# Fitting a minibinder to a CheX-like protein

How can a small helical protein cover exposed phenylalanines while also accommodating nearby carboxylates and backbone carbonyls? That is the problem at this site on a chemotaxis phosphatase CheX-like domain-containing protein from *Desulfatirhabdium butyrativorans*. All structures and effects on binding here come from computation, not experiment.

Target: MTAGALNATLMEVASEMLESLAFMFSTPDTTDFDPPESDAFRIVTVEFDGPFSGALVLMAAEETLPELTASMLGVEETEISSEQKEDALKETLNVVCGNLLPRIAGKEAVFDIARPISMSRIELEALLQVRQPMAKVLLDLDAGSWMFWLFQRS

Starting 66-residue binder: MRTVAELLAAATPENLDELAEQIHETGVTEEEFFRIAKAVYEGGNPEQKKSIKRLYRIVIHRYKRQ

The two are predicted to dock like this:
């Protein structure tokens, strides 16, 4: 699969999962990007192992998390904790990863997908200094941006 | 008697709880509700889109509590 096709696939899966999980709709943004230096984002990552191994990283604007969490839990935004926001973001990443990998490796491919964990911006920057991502996409949502990076282990 | 699609299309800030109750009374499944809600959302103007999102969230809350 070409790099352009892989970016398009990641963008499509991420958009579809946001719609189905949270009724949130995005505008694709093909502008090249680096991780923002702002504290207004949260970062989660999930590792996987199978026909190939790697990680999927999601950096999401903090302002998008109340809507995400409220939609996924079926509750009002007024009583949402930081832990609930983090759990919703992790679940979203898990669902994106689980739907992405079959489209890359084929529906018969088997992956072991680890539990998502939090990542710091410093950790993401360090990873990007030593590895070129297989794919990277930017989605524009009403309240802010979501960025995904797909990495392969050497 | 209105369909789920007609109920979603009628959403305003003032009638969300009433419409949510009527949608629940139809017996629509969560999966079918998403498909209908997405279709109505895509055809709405910006004000309608806001109300439909809020109505969707109220209805989905009932499924999550079941």
């Amino acid at each position: 699969m070409t790099a352009g096709a892989l970016n398009a696939t990641l963008m499509e899966v991420a958009s579809e999962m946001l719609e189905s999980l949270a009724f949130m709709f995005s505008t694709p943004d093909t502008t090249d990007f680096d991780p923002p230096e702002s504290d207004a984002f949260r970062i989660v990552t999930v590792e996987f192992d199978g026909p190939f191994s790697g990680a999927l990283v999601l950096m999401a604007a903090e302002e998008t998390l109340p809507e995400l969490t409220a939609s996924m839990l079926g509750v009002e935004e007024t009583e949402i904790s930081s832990e609930q926001k983090e759990d919703a973001l992790k679940e979203t990443l898990n669902v994106v990863c689980g739907n992405l990998l079959p489209r890359i490796a084929g529906k018969e491919a088997v992956f072991d997908i680890a539990r998502p964990i939090s990542m710091s911006r410093i950790e993401l920057e360090a990873l990007l200094q030593v590895r070129q991502p297989m794919a990277k996409v930017l989605l524009d949502l009403d309240a802010g941006s979501w960025m995904f990076w797909l990495f392969q282990r050497s | 008697m209105r369909t789920v699609a007609e109920l979603l299309a009628a959403a305003t800030p003032e009638n969300l709880d009433e419409l949510a109750e009527q949608i629940h009374e139809t017996g629509v499944t969560e999966e079918e509700f998403f498909r209908i809600a997405k279709a109505v959302y895509e055809g709405g103007n910006p004000e309608q889109k806001k109300s439909i999102k809020r109505l969707y969230r109220i209805v989905i809350h009932r499924y999550k509590r079941q």

Binder helices 3 and 4 face the site. Residues belong to the binder unless marked as the target's. Each mutant is compared with the parent sequence, meaning the best design so far.

## The aromatic patch and its rim

What does Y41F/K64A do? Y41 rests against target F23 and F25, and K64 against target M72 and L73. Predicted affinity decreases sharply, and no reliable complex emerges. The lost hydroxyl, the shortened side chain at 64, or both could be responsible.

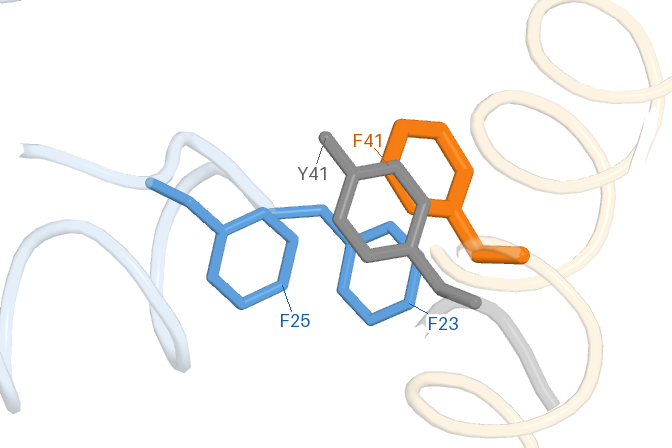
Y41F beside target F23 and F25, with the old side chain gray, the new one orange and target residues blue. The close-ups each come from a single predicted structure, whose polar contacts are dashed; the text goes by what most predictions agree on, which may be fewer bonds.

Can leucine replace phenylalanine in F34L? The ring contacts target E19, S20 and F23. Predicted affinity decreases greatly, leaving the binding mode uncertain. In this parent sequence, leucine may cover too little of that surface.

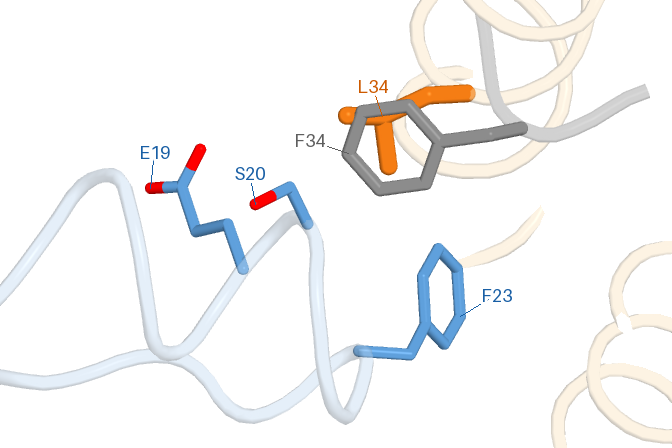
F34L with target E19, S20 and F23.

How does R57I/H61F/K64R fare? R57 touches target A70 and pairs with target E77, H61 hydrogen-bonds to the target's G74 backbone, and K64 meets target M72 and L73. Predicted affinity decreases. The binder shifts: I57 meets target A22 and S71, F61 meets target L73, and R64 bonds to the target's S20 backbone. These gains may not repay the lost polar pairings and I52's lost contact with target F23.

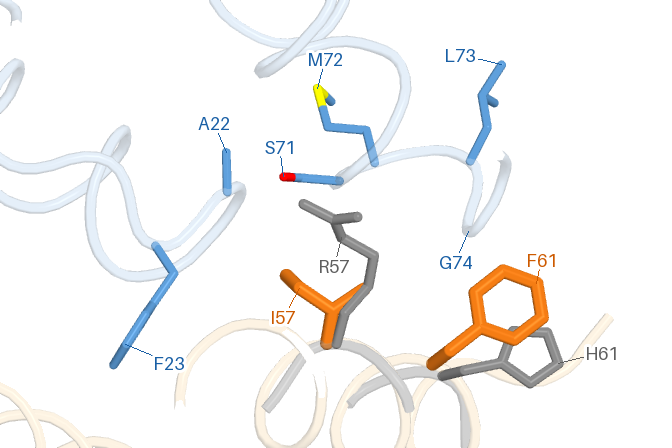
R57I/H61F near target A22, F23 and S71 to G74, with the old binder superimposed on the new pose.

What follows from A37D? The alanine's methyl lies against target F23. There is a large decrease in predicted affinity, with no dependable placement. Burying a carboxylate against a nonpolar ring probably costs too much hydration.

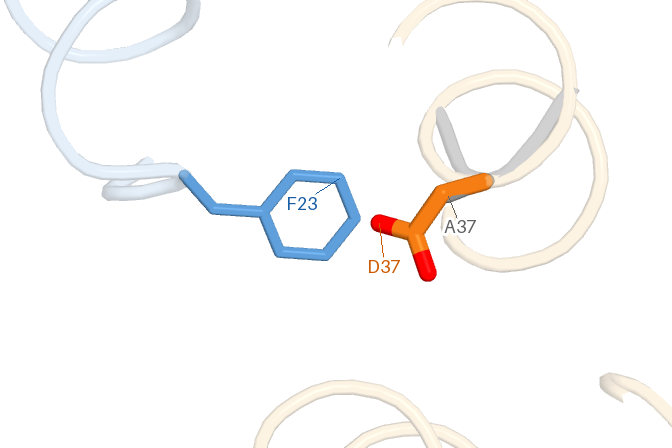
A37D beside target F23, overlaid on the parent's pose.

And F34I/A37V/R57K? F34 and A37 both touch target F23, while R57 reaches target A70 and E77. Predicted affinity decreases steeply, and the complex cannot be modelled confidently. Branched side chains may fit poorly around the target's ring, but no swap is isolated.

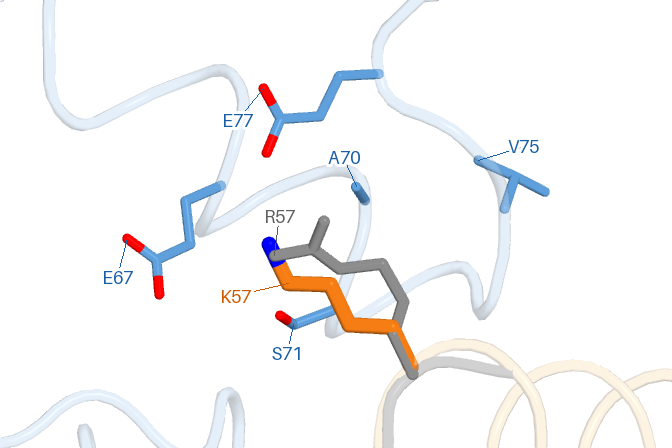
R57K near target E67, A70, S71 and E77, overlaid on the parent's pose.

What about F34I/K64I? F34 spans target E19, S20 and F23, and K64 lies on target M72 and L73. The mutant's predicted affinity decreases. I34 retains only target S20, and I64 finds no lasting partner. Reduced coverage plausibly outweighs gains elsewhere, including a hydrogen bond from R57 to target S71.

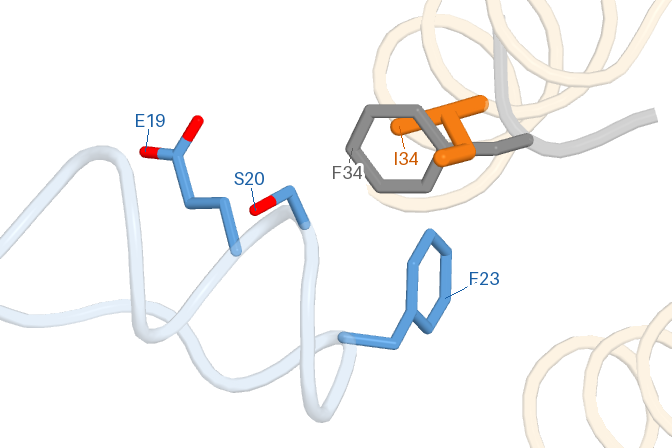
F34I with target E19, S20 and F23.

What happens with K38L? The lysine forms a salt bridge with target E19 and leans on target F25. A large decrease in predicted affinity follows, without a trustworthy pose. Leucine keeps hydrocarbon character but cannot pair with glutamate, which suggests that the charge matters.

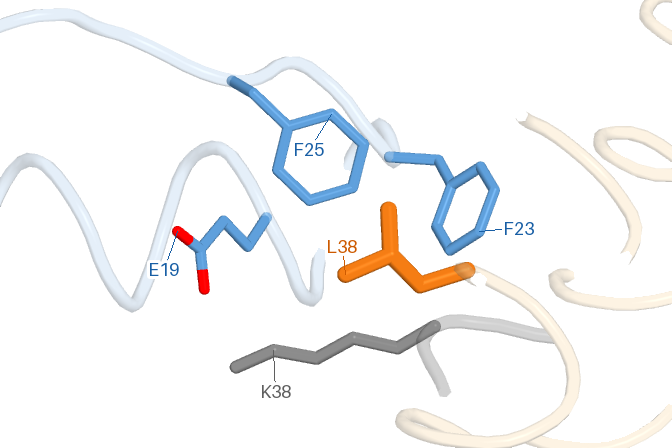
K38L beside target E19, F23 and F25.

Where does K38M/Y41V/Y56D lead? K38 engages target E19 and F25, Y41 touches both target phenylalanines, and Y56 touches target F23. Predicted affinity decreases heavily, and no convincing arrangement appears. Losing a positive charge, removing rings and placing an acid near target F23 could each contribute.

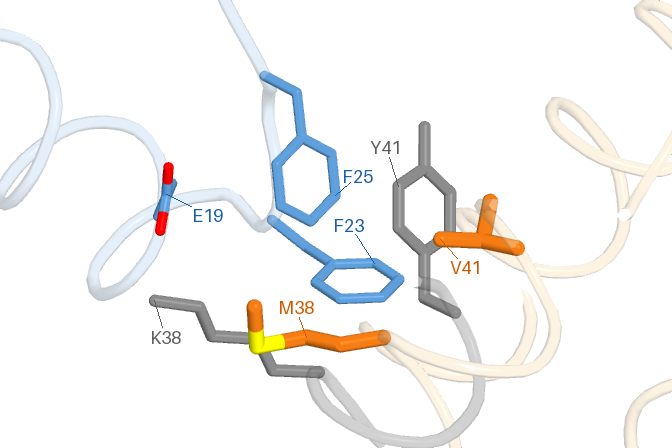
K38M/Y41V with target E19, F23 and F25.

How does the site respond to Y41S/K64F? Y41 covers target F23 and F25, and K64 contacts target M72 and L73. Predicted affinity is essentially unchanged, so the parent sequence stays. S41 keeps only target F23 and F64 has no stable partner, but new hydrogen bonds from R57 and H61 to target S71 may compensate. A ring at 41 thus seems dispensable here.

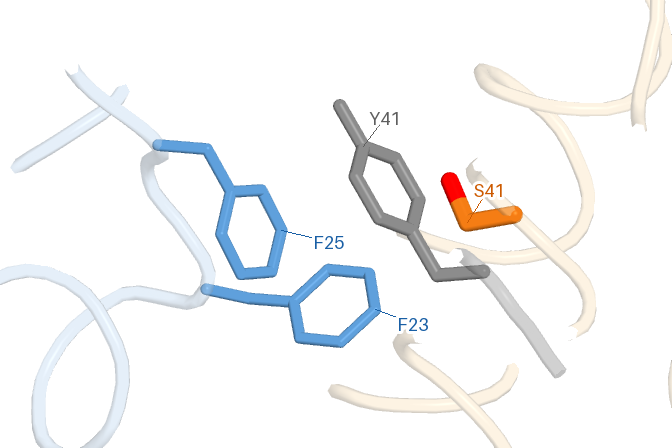
Y41S beside target F23 and F25.

## Helix 4 and the surrounding positions

What does Y56W change? The tyrosine sits against target F23. Predicted affinity increases, and this mutant becomes the parent sequence. W56 touches target A22 and S71 as well as F23, and R57 gains a hydrogen bond to target S71. The broader indole likely fills the space between these target segments better, even though K53 loses its salt bridge to target D142.

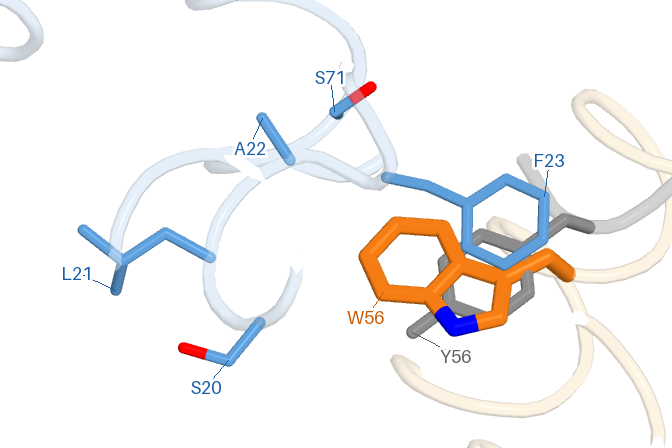
Y56W among target S20 to F23 and S71.

What comes of F34L/K49Q/K64R? F34 now touches target E19 and F23, K49 has no regular partner, and K64 grazes target M72. Predicted affinity increases, and all three swaps are carried forward. L34 only brushes target S20 and Q49 stays unengaged, but R64 hydrogen-bonds to the backbone of target S20 and L21. Arginine suits backbone carbonyls, and these bonds, alongside W56, may offset a leucine that was costly alone.

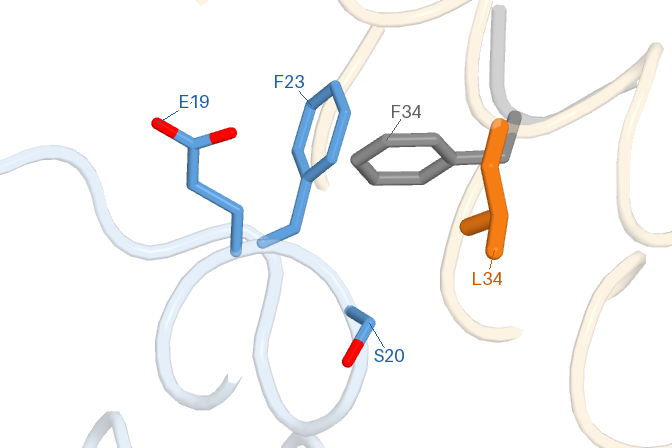
F34L near target E19, S20 and F23.

Does T12S/P13E matter? Neither loop residue makes sustained contact with the target. Predicted affinity holds about level, and the swaps are dropped. The replacements also lack partners, which probably explains the indifference.

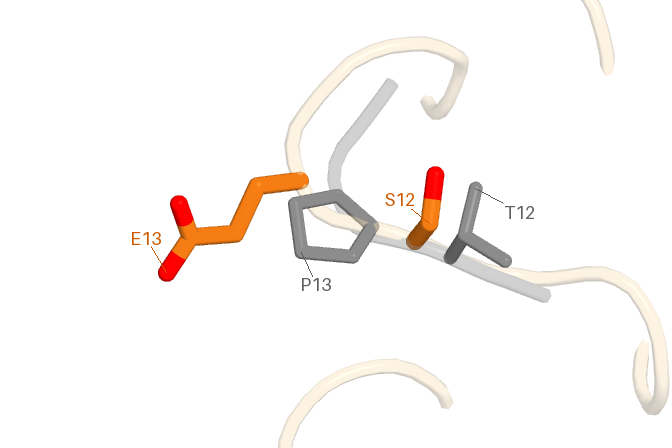
T12S/P13E, with no target residue close enough to draw.

What is the effect of Y41I/R57T/H61V? Y41 contacts target F23 and F25, R57 bonds to target S71 and E77, and H61 skims target L73 and G74. Predicted affinity decreases drastically, with no credible pose. Threonine cannot preserve the salt bridge, and three beta-branched residues may also strain the helices.

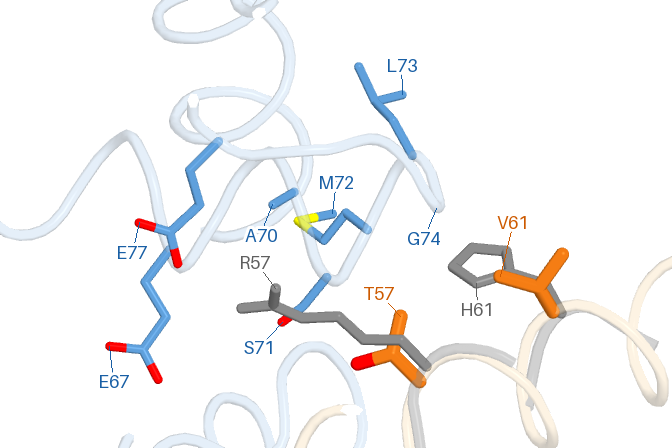
R57T/H61V near target E67, A70 to G74 and E77, overlaid on the parent's pose.

What if Q49K restores the original lysine? Q49 has no consistent target contact. Predicted affinity hardly moves, so glutamine stays. K49 is equally unengaged, suggesting that the earlier three-swap gain came from positions 34 or 64.

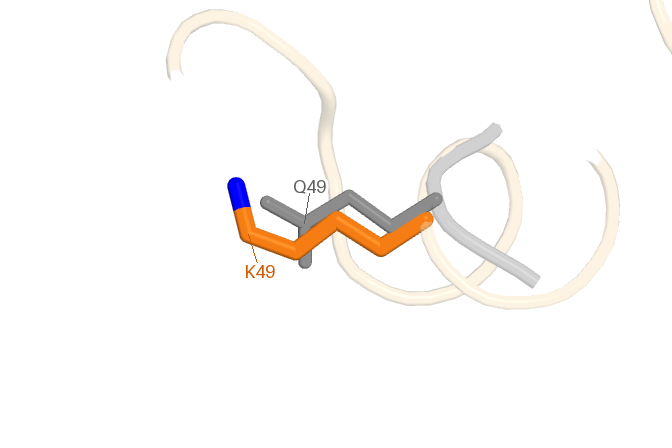
Q49K, with no target residue within drawing range.

## Where both helices meet the target

How does K38Y/W56Y perform? K38 pairs with target E19 and touches target F25, while W56 contacts target L21, A22, F23 and S71. Predicted affinity decreases severely, and the binder's placement becomes unclear. Tyrosine at 56 supported a complex earlier, so losing the charge at 38 probably adds to the cost of the smaller ring.

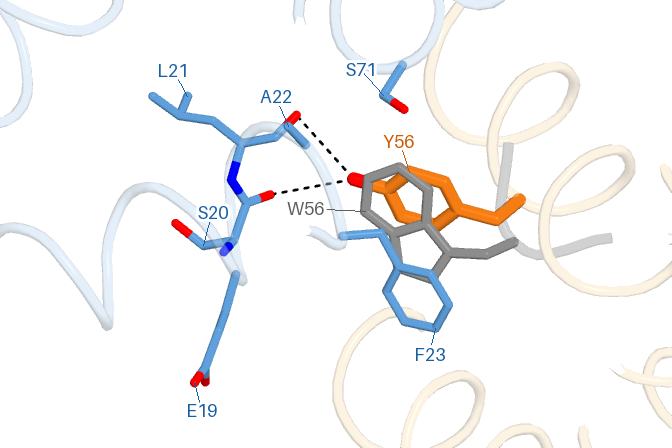
W56Y near target E19 to F23 and S71.

What does L34M/A37N/R57N bring? L34 brushes target S20, A37 meets target F23, and R57 bonds to target S71 and E77. The decrease in predicted affinity is large. M34 rests on target S20 and N37 on target F23, while N57 only grazes target A70 and S71, and I52 leaves target F23. The missing salt bridge and a polar amide against the ring are both plausible causes.

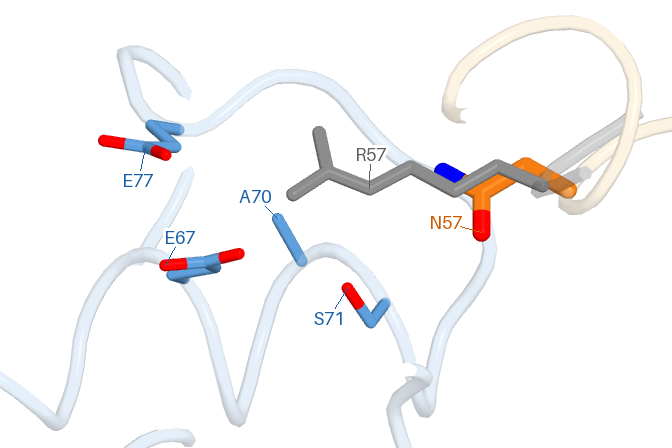
R57N with target E67, A70, S71 and E77.

What results from L34F/R64F? L34 lightly touches target S20, and R64 bonds to the backbone of target S20 and L21. Predicted affinity increases, and both swaps are kept. F34 again covers target E19, S20 and F23. F64 has no persistent contact, but R65 takes over the backbone bonds. The gain likely comes from having the ring and an arginine's bonds together, though neither swap is tested alone here.

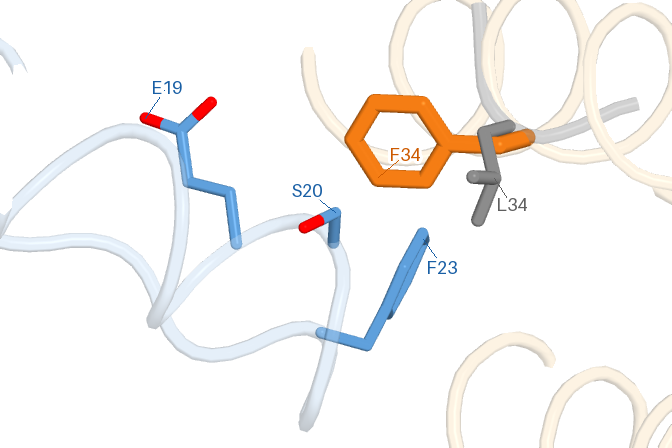
L34F beside target E19, S20 and F23.

## What this target wants

That last mutant is the best overall. It differs from the start by K49Q/Y56W/K64F, with a confidently modelled interface and much higher predicted affinity.

Final binder: MRTVAELLAAATPENLDELAEQIHETGVTEEEFFRIAKAVYEGGNPEQQKSIKRLWRIVIHRYFRQ

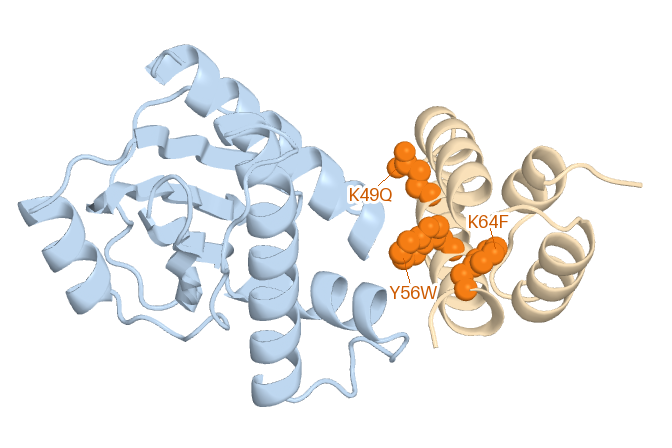
The final complex, with the target pale blue, the binder pale orange and side chains that differ from the start as orange spheres.

The predictions favor enclosing target F23 with phenylalanine at 34, a small nonpolar residue at 37 and tryptophan at 56, the one improvement traced to a single swap. Y41, I52 and K53 complete the enclosure, although serine at 41 is tolerated alongside K64F.

Around the rim, they favor long positive side chains: K38 for target E19, K53 for target E67, and R57 for target E77 and S71. H61 bonds to the target backbone at S71 and G74, and an arginine at 64 or 65 does so at S20 and L21. Positions 53 and 65 are never varied, and 57 and 61 change only in combinations, so their roles are less certain.

The predictions argue against an acid at 37, an uncharged residue at 38, replacing R57, and shrinking F34 without compensation elsewhere. The swaps tried at 12, 13 and 49 make little predicted difference.